# Mutations in an antibody Fv directed at a fungal 3-oxoacyl-ACP reductase

The target is 3-oxoacyl-[acyl-carrier-protein] reductase from *Moniliophthora roreri*, possibly only one domain of it.

Target sequence: MSESGIALVTGAGQGIGRAIAIQLARDGFDVALNDIPLNSDKLNAVCEEVKSIGRKSAMFLGDVSAEEDVKAMVEGVVKEWGELNVMVANAGIAKYAPITESTPPTLPLFYLPRR

Starting Fv: VH: EVQLVESGGGLIQPGGSLRLSCAASGLTLDNLYMSWVRQAPGKGLEWVSVIVTDEKINYADSVKGRFTISRDNSKNTLYLQMNSLRAEDTAVYYCARLGFVSHSWGQGTLVTVSS VL: DIQMTQSPSSLSASVGDRVTITCQASQDIFYALNWYQQKPGKAPKLLIYDASRLHTGVPSRFSGSGSGTDFTFTISSLQPEDIATYYCQQLHSTTSTFGQGTRLEIK

Predicted starting complex, target first:
């Protein structure tokens, strides 16, 4: 069981997304990781790094530029992991929202600037 | 809801040129991971070209230098310009969206290259 | 380019049978693999993405497993409507190559 909850980071294979994923793991989150399939090697390296910190991690490969893809990925994380407490997205402003009854009362939703 | 409609196929002689179009509805093509895939009669699927971003484009070796993928965001349309056509380019050409869950394929347009 | 070797190239099975199709990549593609179903005269339909994740609306008798270079697609109990050709596709590189396909028929 995670100490802080479950986080999802998109664009997590490199740059700011990678840095945030690793910091969330150090803060006690289990971290679900997304990037496009082209970055699967980089994302796998981050996945292993989160695991080496002692947290749970898994890869969700896909282009999530379209809104319906983002929604589906959030739903997939909740289905596989039971909840989602923090989301960092590579496209905007962070916002809290509950997704299911099994989710803590707030879901921080963070959008990173594109690129 | 998402529809991709290819057009521009037809009968052409070797050495000729055609431009295929893929008109999108229910989906804005800007910055999306899009592909052209072809299938010769009775044969398997063959990847032809991909546009990951406007800056990241690639081609199968068999078409490199002869085919050009592009998109026009004002018309929400993906293109495949095919020059120096050969008999082995005869195929149904599909336009495909390769999103996380927003996978869509057009109906295909037939290109026949024959004397 | 990453070569995708799909086996078998054709397969005949009875309704209710377990069907297994394999795909081998020429280099590590991690989980970047899709499985498609294509019926005659139709565009391909995505069944499995990320090697093992079921696309929305796809029946649970379809499954995928594997990572790295060796991948398996399974139909747990073959149904008459599953007659089709099945393809794997790697998406790890910008040259997103397909396996040669497996034609599945009912005895």
């Amino acid at each position: 069981m995670s100490e802080s909850g479950i986080a999802l980071v998109t664009g997590a294979g490199q740059g700011i997304g990678r840095a945030i994923a690793i910091q969330l793991a150090r803060d006690g989150f289990d971290v679900a990781l997304n990037d496009i399939p082209l970055n699967s090697d980089k994302l796998n390296a981050v996945c292993e790094e989160v695991k080496s910190i002692g947290r749970k991690s898994a890869m969700f490969l896909g282009d999530v530029s379209a809104e319906e893809d983002v929604k589906a990925m959030v739903e997939g994380v909740v289905k596989e992991w039971g909840e989602l407490n923090v989301m960092v997205a590579n496209a905007g402003i962070a916002k809290y929202a509950p997704i299911t009854e099994s989710t803590p009362p707030t879901l921080p939703l963070f959008y990173l600037p594109r690129r | 809801e998402v529809q991709l409609v290819e057009s521009g196929g037809g009968l052409i002689q070797p050495g000729g040129s055609l431009r295929l179009s893929c008109a999108a509805s229910g989906l804005t093509l800007d910055n999306l991971y899009m592909s052209w895939v072809r299938q010769a009669p009775g044969k398997g699927l063959e990847w032809v070209s991909v546009i990951v971003t406007d800056e990241k484009i690639n081609y199968a070796d068999s078409v490199k230098g002869r085919f050009t993928i592009s998109r026009d965001n004002s018309k929400n349309t993906l293109y495949l310009q095919m020059n120096s056509l050969r008999a082995e380019d005869t195929a149904v050409y599909y336009c495909a969206r390769l999103g996380f869950v927003s996978h869509s394929w057009g109906q295909g347009t037939l290109v026949t290259v024959s004397s | 380019d990453i070569q995708m070797t799909q086996s078998p190239s054709s397969l005949s099975a009875s309704v209710g049978d377990r069907v297994t199709i394999t795909c081998q990549a020429s280099q590590d593609i991690f989980y970047a693999l899709n499985w498609y179903q294509q019926k005659p005269g139709k565009a391909p339909k995505l069944l499995i993405y990320d090697a093992s994740r079921l696309h929305t609306g796809v029946p649970s008798r379809f499954s995928g497993s594997g990572s790295g270079t060796d991948f398996t697609f399974t139909i747990s109990s073959l149904q008459p409507e599953d007659i089709a050709t099945y393809y794997c596709q790697q998406l790890h590189s910008t040259t997103s190559t397909f396996g040669q396909g497996t034609r599945l028929e009912i005895k």

The site comprises a strand (M59–L61), the following loop (G62–A66), an acidic helix bearing E68 and D69, and a neighbouring stretch from I36 to N44. Antibody residues are marked HC (heavy chain) or LC (light chain), and unmarked residues belong to the target. Numbering is sequential along each chain.

All structures and binding effects here come from computation, not measurement. Each trial is compared with the parent, the best design up to that point.

## Trial 1: HC K56E and LC Y31K

HC K56 in CDR-H2 grazes L38, and LC Y31 in CDR-L1 rests against M59. The predicted effect of the mutations on binding is neutral, and the parent is kept. HC E56 has no stable partner and LC K31 only brushes L61, suggesting that the original contacts contribute little.

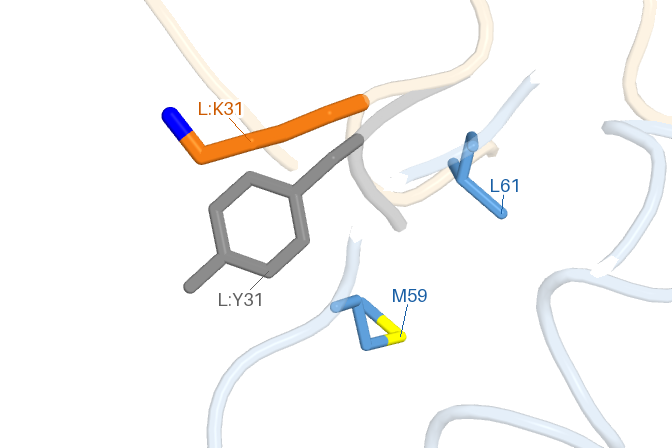
LC Y31K near M59 and L61, with the old side chain gray, the new one orange and target residues blue. Throughout, dashed lines are the polar contacts of just the one model drawn; the text follows the consensus of the predictions, so the two can differ.

## Trial 2: HC S102F and LC R53W

HC S102 in CDR-H3 hydrogen-bonds to D69 through both backbone and side chain. LC R53 in CDR-L2 bonds to the M59 backbone, contacts F60 and pairs with E80. Under these mutations, the interface is predicted to become much weaker, and both are discarded. The variant cannot be placed reliably, although trading polar bonds for aromatic rings is a plausible cause.

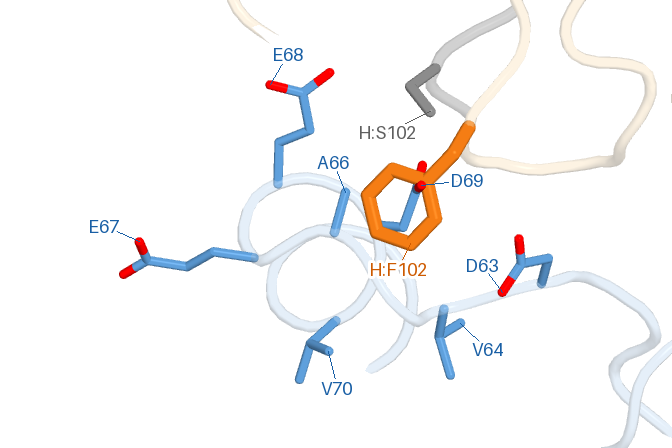
HC S102F overlaid on the parent pose, near D63, E68 and D69.

## Trial 3: HC G99F and LC A32P

HC G99 in CDR-H3 lightly contacts D63 and D69, while LC A32 in CDR-L1 skirts P37, S40 and L61. Much weaker binding is computed for the pair, so the parent stays. No dependable binding geometry emerges. The ring may crowd the interface, or proline may distort its loop.

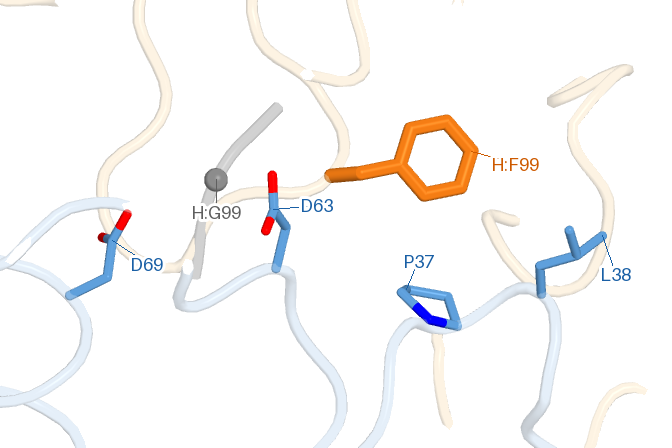
HC G99F overlaid on the parent pose, with P37, L38, D63 and D69.

## Trial 4: HC Y33L and HC S102N

HC Y33 in CDR-H1 lies against D63 and bonds to it through the backbone, while HC S102 bonds to D69. Applied to the parent, the mutations are predicted to disfavor binding and are dropped. The pose is uncertain, so disruption around these aspartates is only a possible explanation.

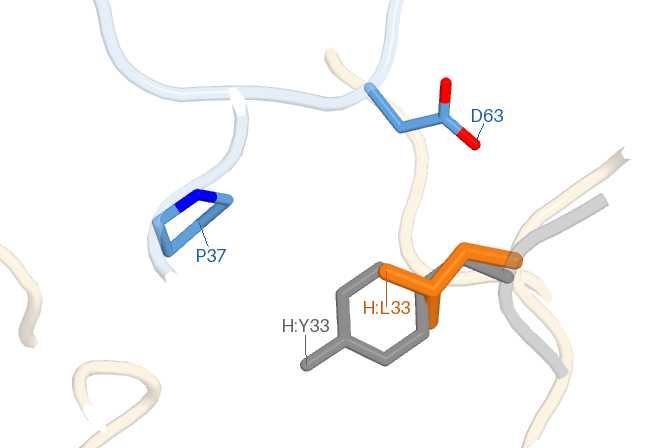
HC Y33L beside P37 and D63.

## Trial 5: HC F100Y and HC S102R

HC F100 in CDR-H3 nestles among L61, G62, V64, D69, A72 and M73, sharing a backbone hydrogen bond with D63. HC S102 bonds to D69. The variant is expected to bind far more tightly than the parent and replaces it.

In a shifted pose, HC Y100 leaves L61 and adds a backbone bond to D69. HC R102 keeps its backbone bond to D69 and meets E68. HC Y33 and HC V52 now reach I36, although HC R97 loses its salt bridge to D69. A more polar ring and a positive charge could each suit this acidic surface, but this trial cannot separate them.

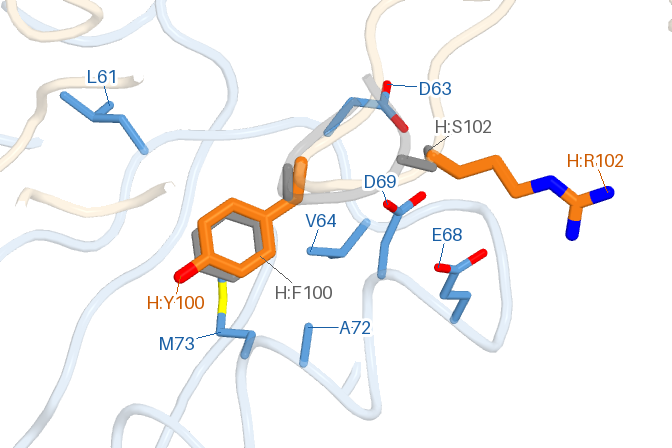
HC F100Y and HC S102R among L61, D63, E68, D69, A72 and M73.

## Trial 6: HC V52I and HC K56E

In CDR-H2, HC V52 touches I36, and HC K56 sits near the similarly charged K42. The prediction amounts to a large loss for binding, and neither mutation is kept. HC I52 adds contact with L38, while HC E56 finds no lasting partner. The pose moves and HC Y100 loses its backbone bond to D69, which may outweigh any relief of repulsion.

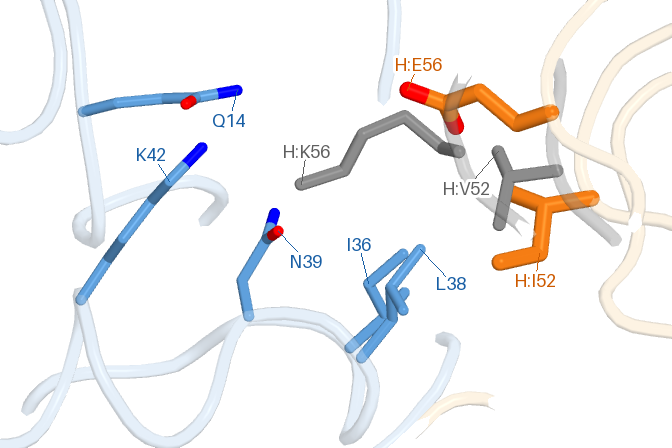
HC V52I and HC K56E near I36, L38 and K42.

## Trial 7: HC G99V

HC G99 makes only glancing contact with D63 and D69. The modelled effect of valine is negative, and glycine is retained. HC V99 meets P37, G62 and D63, but the Fv shifts, taking HC Y33 and HC V52 away from I36. As the phenylalanine variant also hints, there may be little room for a side chain here.

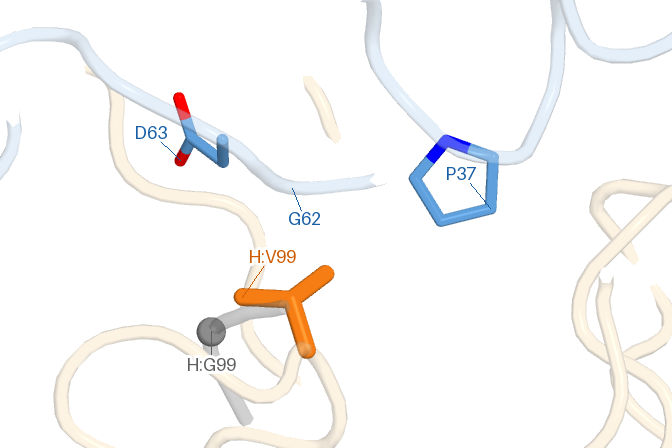
HC G99V with P37, G62 and D63, the parent overlaid on the new pose.

## Trial 8: HC Y100V

HC Y100 contacts G62, V64, D69, A72 and M73, with backbone bonds to D63 and D69. With valine, the interface is predicted to become far weaker, and the parent stands. The pose changes and HC V100 touches only D63, probably because it is too short to span loop and helix.

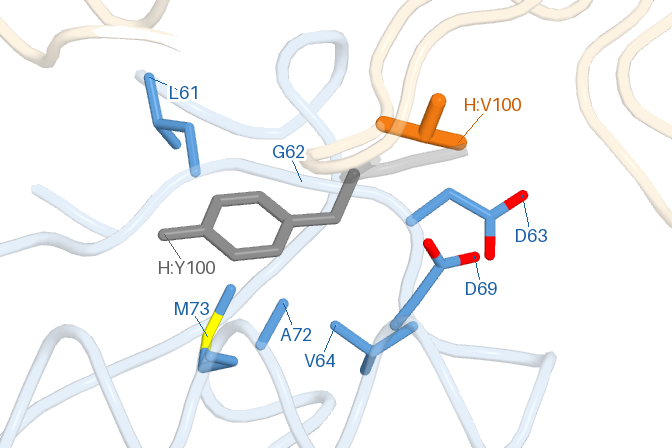
HC Y100V amid G62, D63, V64, D69, A72 and M73.

## Trial 9: HC Y100F

This reversion removes only the hydroxyl from HC Y100, which sits between the G62 loop and the M73 helix. Computed binding is much weaker, so tyrosine stays. HC F100 contacts F60 and L61 but loses A72 and the backbone bond to D63. The hydroxyl therefore matters in this parent, perhaps by steering the ring away from the hydrophobic strand, though no hydrogen bond of its own is evident.

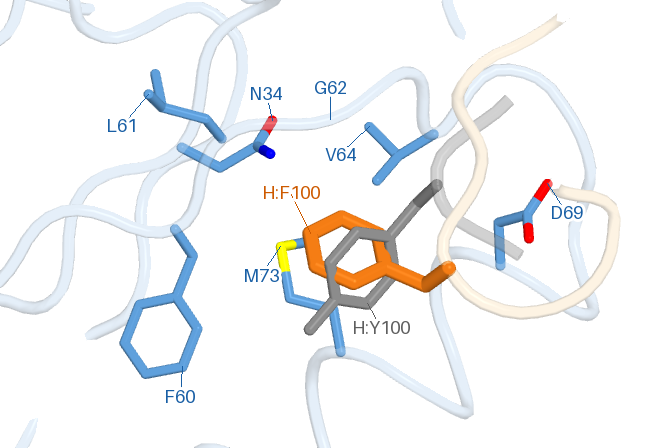
HC Y100F with F60, L61, G62, V64, D69 and M73.

## Trial 10: HC R97L and LC Y49E

HC R97 in CDR-H3 forms a salt bridge with D63 and a hydrogen bond with S65. Framework residue LC Y49 leans on A72. Together the mutations strongly disfavor predicted binding and are set aside. The complex is poorly defined, but removing a positive charge and adding a negative one probably suits this acidic site badly.

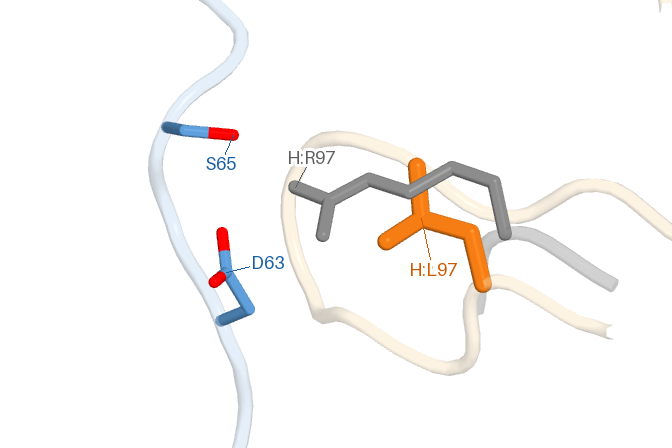
HC R97L overlaid on the parent pose, beside D63 and S65.

## Trial 11: HC K56H, HC V101Y and HC R102Y

HC K56 lies near K42. In CDR-H3, HC V101 contacts E68, D69 and A72, and HC R102 contacts E68. The variant is expected to bind far less tightly than the parent and is not kept. Both tyrosines retain backbone bonds to D69, while HC H56 has no consistent partner. The added rings may drive the accompanying pose shift, which breaks the bonds from HC R97 to S65 and from HC Y100 to D69.

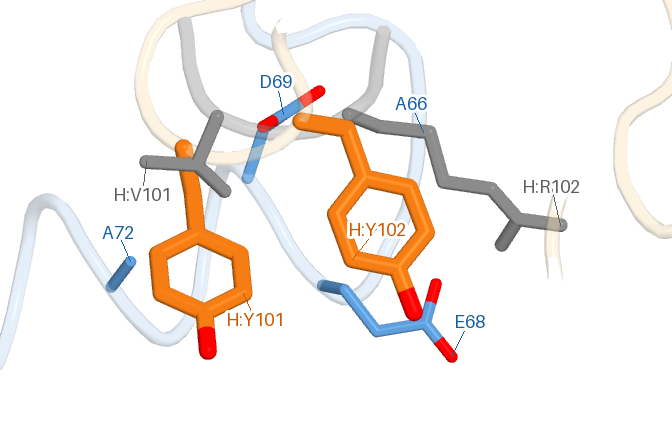
HC V101Y and HC R102Y against A66, E68, D69 and A72.

## Trial 12: LC H92Y

LC H92 in CDR-L3 makes a backbone hydrogen bond to S40. The mutation emerges as a predicted gain for binding and is carried forward. LC Y92 keeps that bond, settles against S40 and L61, and hydrogen-bonds to D41. The larger ring probably fills this space better. Salt bridges also form from HC R97 to D69 and from HC R102 to E68.

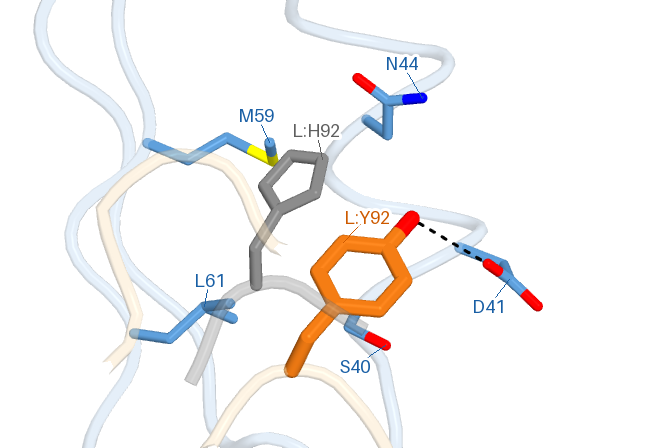
LC H92Y with S40, D41, N44, M59 and L61.

## Trial 13: HC R102H and LC R53T

HC R102 contacts A66 and pairs with E68, while LC R53 touches G76, near the positive K79. The computed effect is strongly negative, leaving the parent unchanged. HC H102 keeps A66 and the backbone bond to D69 but loses E68, and LC T53 merely grazes K79. Reduced contact along the helix may be responsible, though neither mutation is isolated.

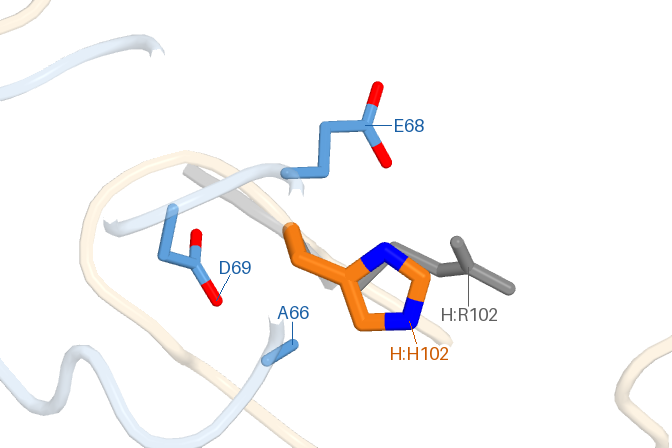
HC R102H beside A66, E68 and D69.

## Trial 14: LC L91G and LC S93G

In CDR-L3, LC L91 brushes P37 and L61, and LC S93 brushes P37 and S40. With glycine at both positions, the modelled interface becomes neither stronger nor weaker, and the parent is retained. The same faint contacts persist, suggesting that these side chains add little.

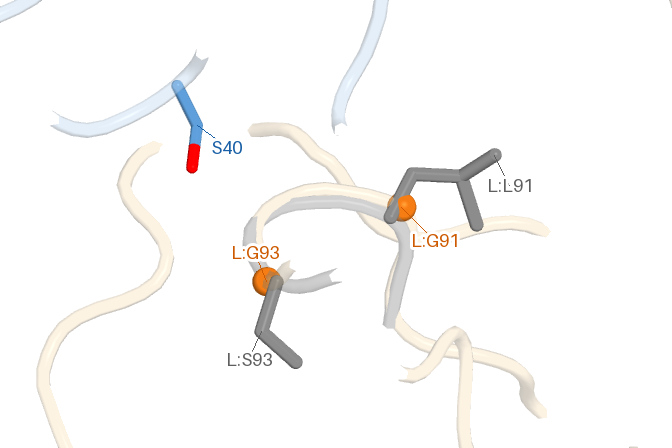
LC L91G and LC S93G near S40.

## Trial 15: HC R102S, LC Y31K and LC Y92F

HC R102 pairs with E68, LC Y31 now lacks a stable contact, and LC Y92 touches S40 and L61 while bonding to D41. Tighter binding is computed for the combination, and all three mutations are kept.

HC S102 gives up the salt bridge but still touches E68 and restores the side-chain bond to D69. LC K31 meets F60. LC F92 loses the D41 bond but extends to N44 and M59. Broader packing along the strand may help, although the credit cannot be divided.

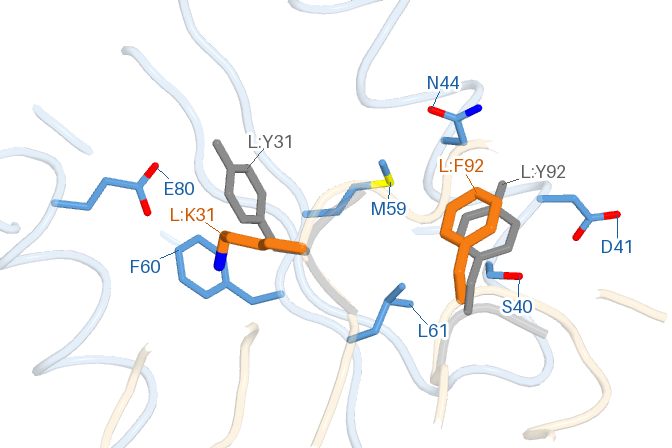
LC Y92F and LC Y31K with S40, D41, N44, M59, F60 and L61.

## The resulting design and what the target favors

The best design is that of trial 15. It differs from the start by HC F100Y, LC Y31K and LC H92F, and is predicted to bind far more tightly, with a confidently modelled interface.

Final Fv: VH: EVQLVESGGGLIQPGGSLRLSCAASGLTLDNLYMSWVRQAPGKGLEWVSVIVTDEKINYADSVKGRFTISRDNSKNTLYLQMNSLRAEDTAVYYCARLGYVSHSWGQGTLVTVSS VL: DIQMTQSPSSLSASVGDRVTITCQASQDIFKALNWYQQKPGKAPKLLIYDASRLHTGVPSRFSGSGSGTDFTFTISSLQPEDIATYYCQQLFSTTSTFGQGTRLEIK

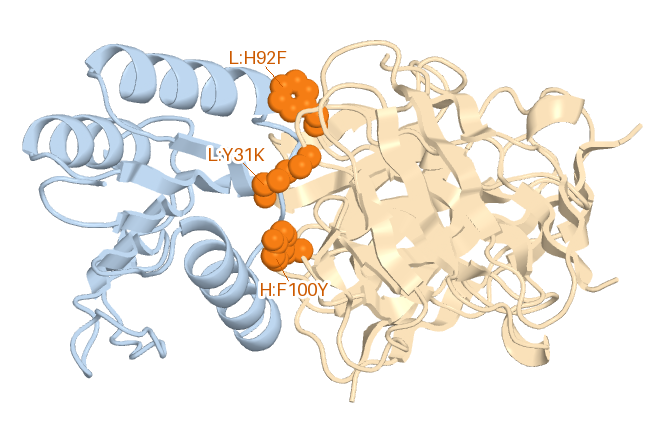
The final complex, with the target pale blue, the binder pale orange and side chains that differ from the start as orange spheres.

The predictions favor an interface centred on CDR-H3 and the target's D63 and D69. HC R97 supplies a positive charge to both, and the backbone of HC residues 100–102 bonds to D69. HC 100 does best as tyrosine, with phenylalanine and valine falling far short. HC 102 accommodates serine or arginine, while other residues there fare poorly, though only in combination with other mutations.

On the light chain, the predictions favor tyrosine or phenylalanine at LC 92, against S40 and L61. Lysine is tolerated at LC 31, and the LC 91 and LC 93 side chains appear dispensable. The predictions argue against adding bulk at HC G99 and, less directly, against crowding HC 101 and HC 102 with aromatic rings or making the surface facing the acidic patch more negative.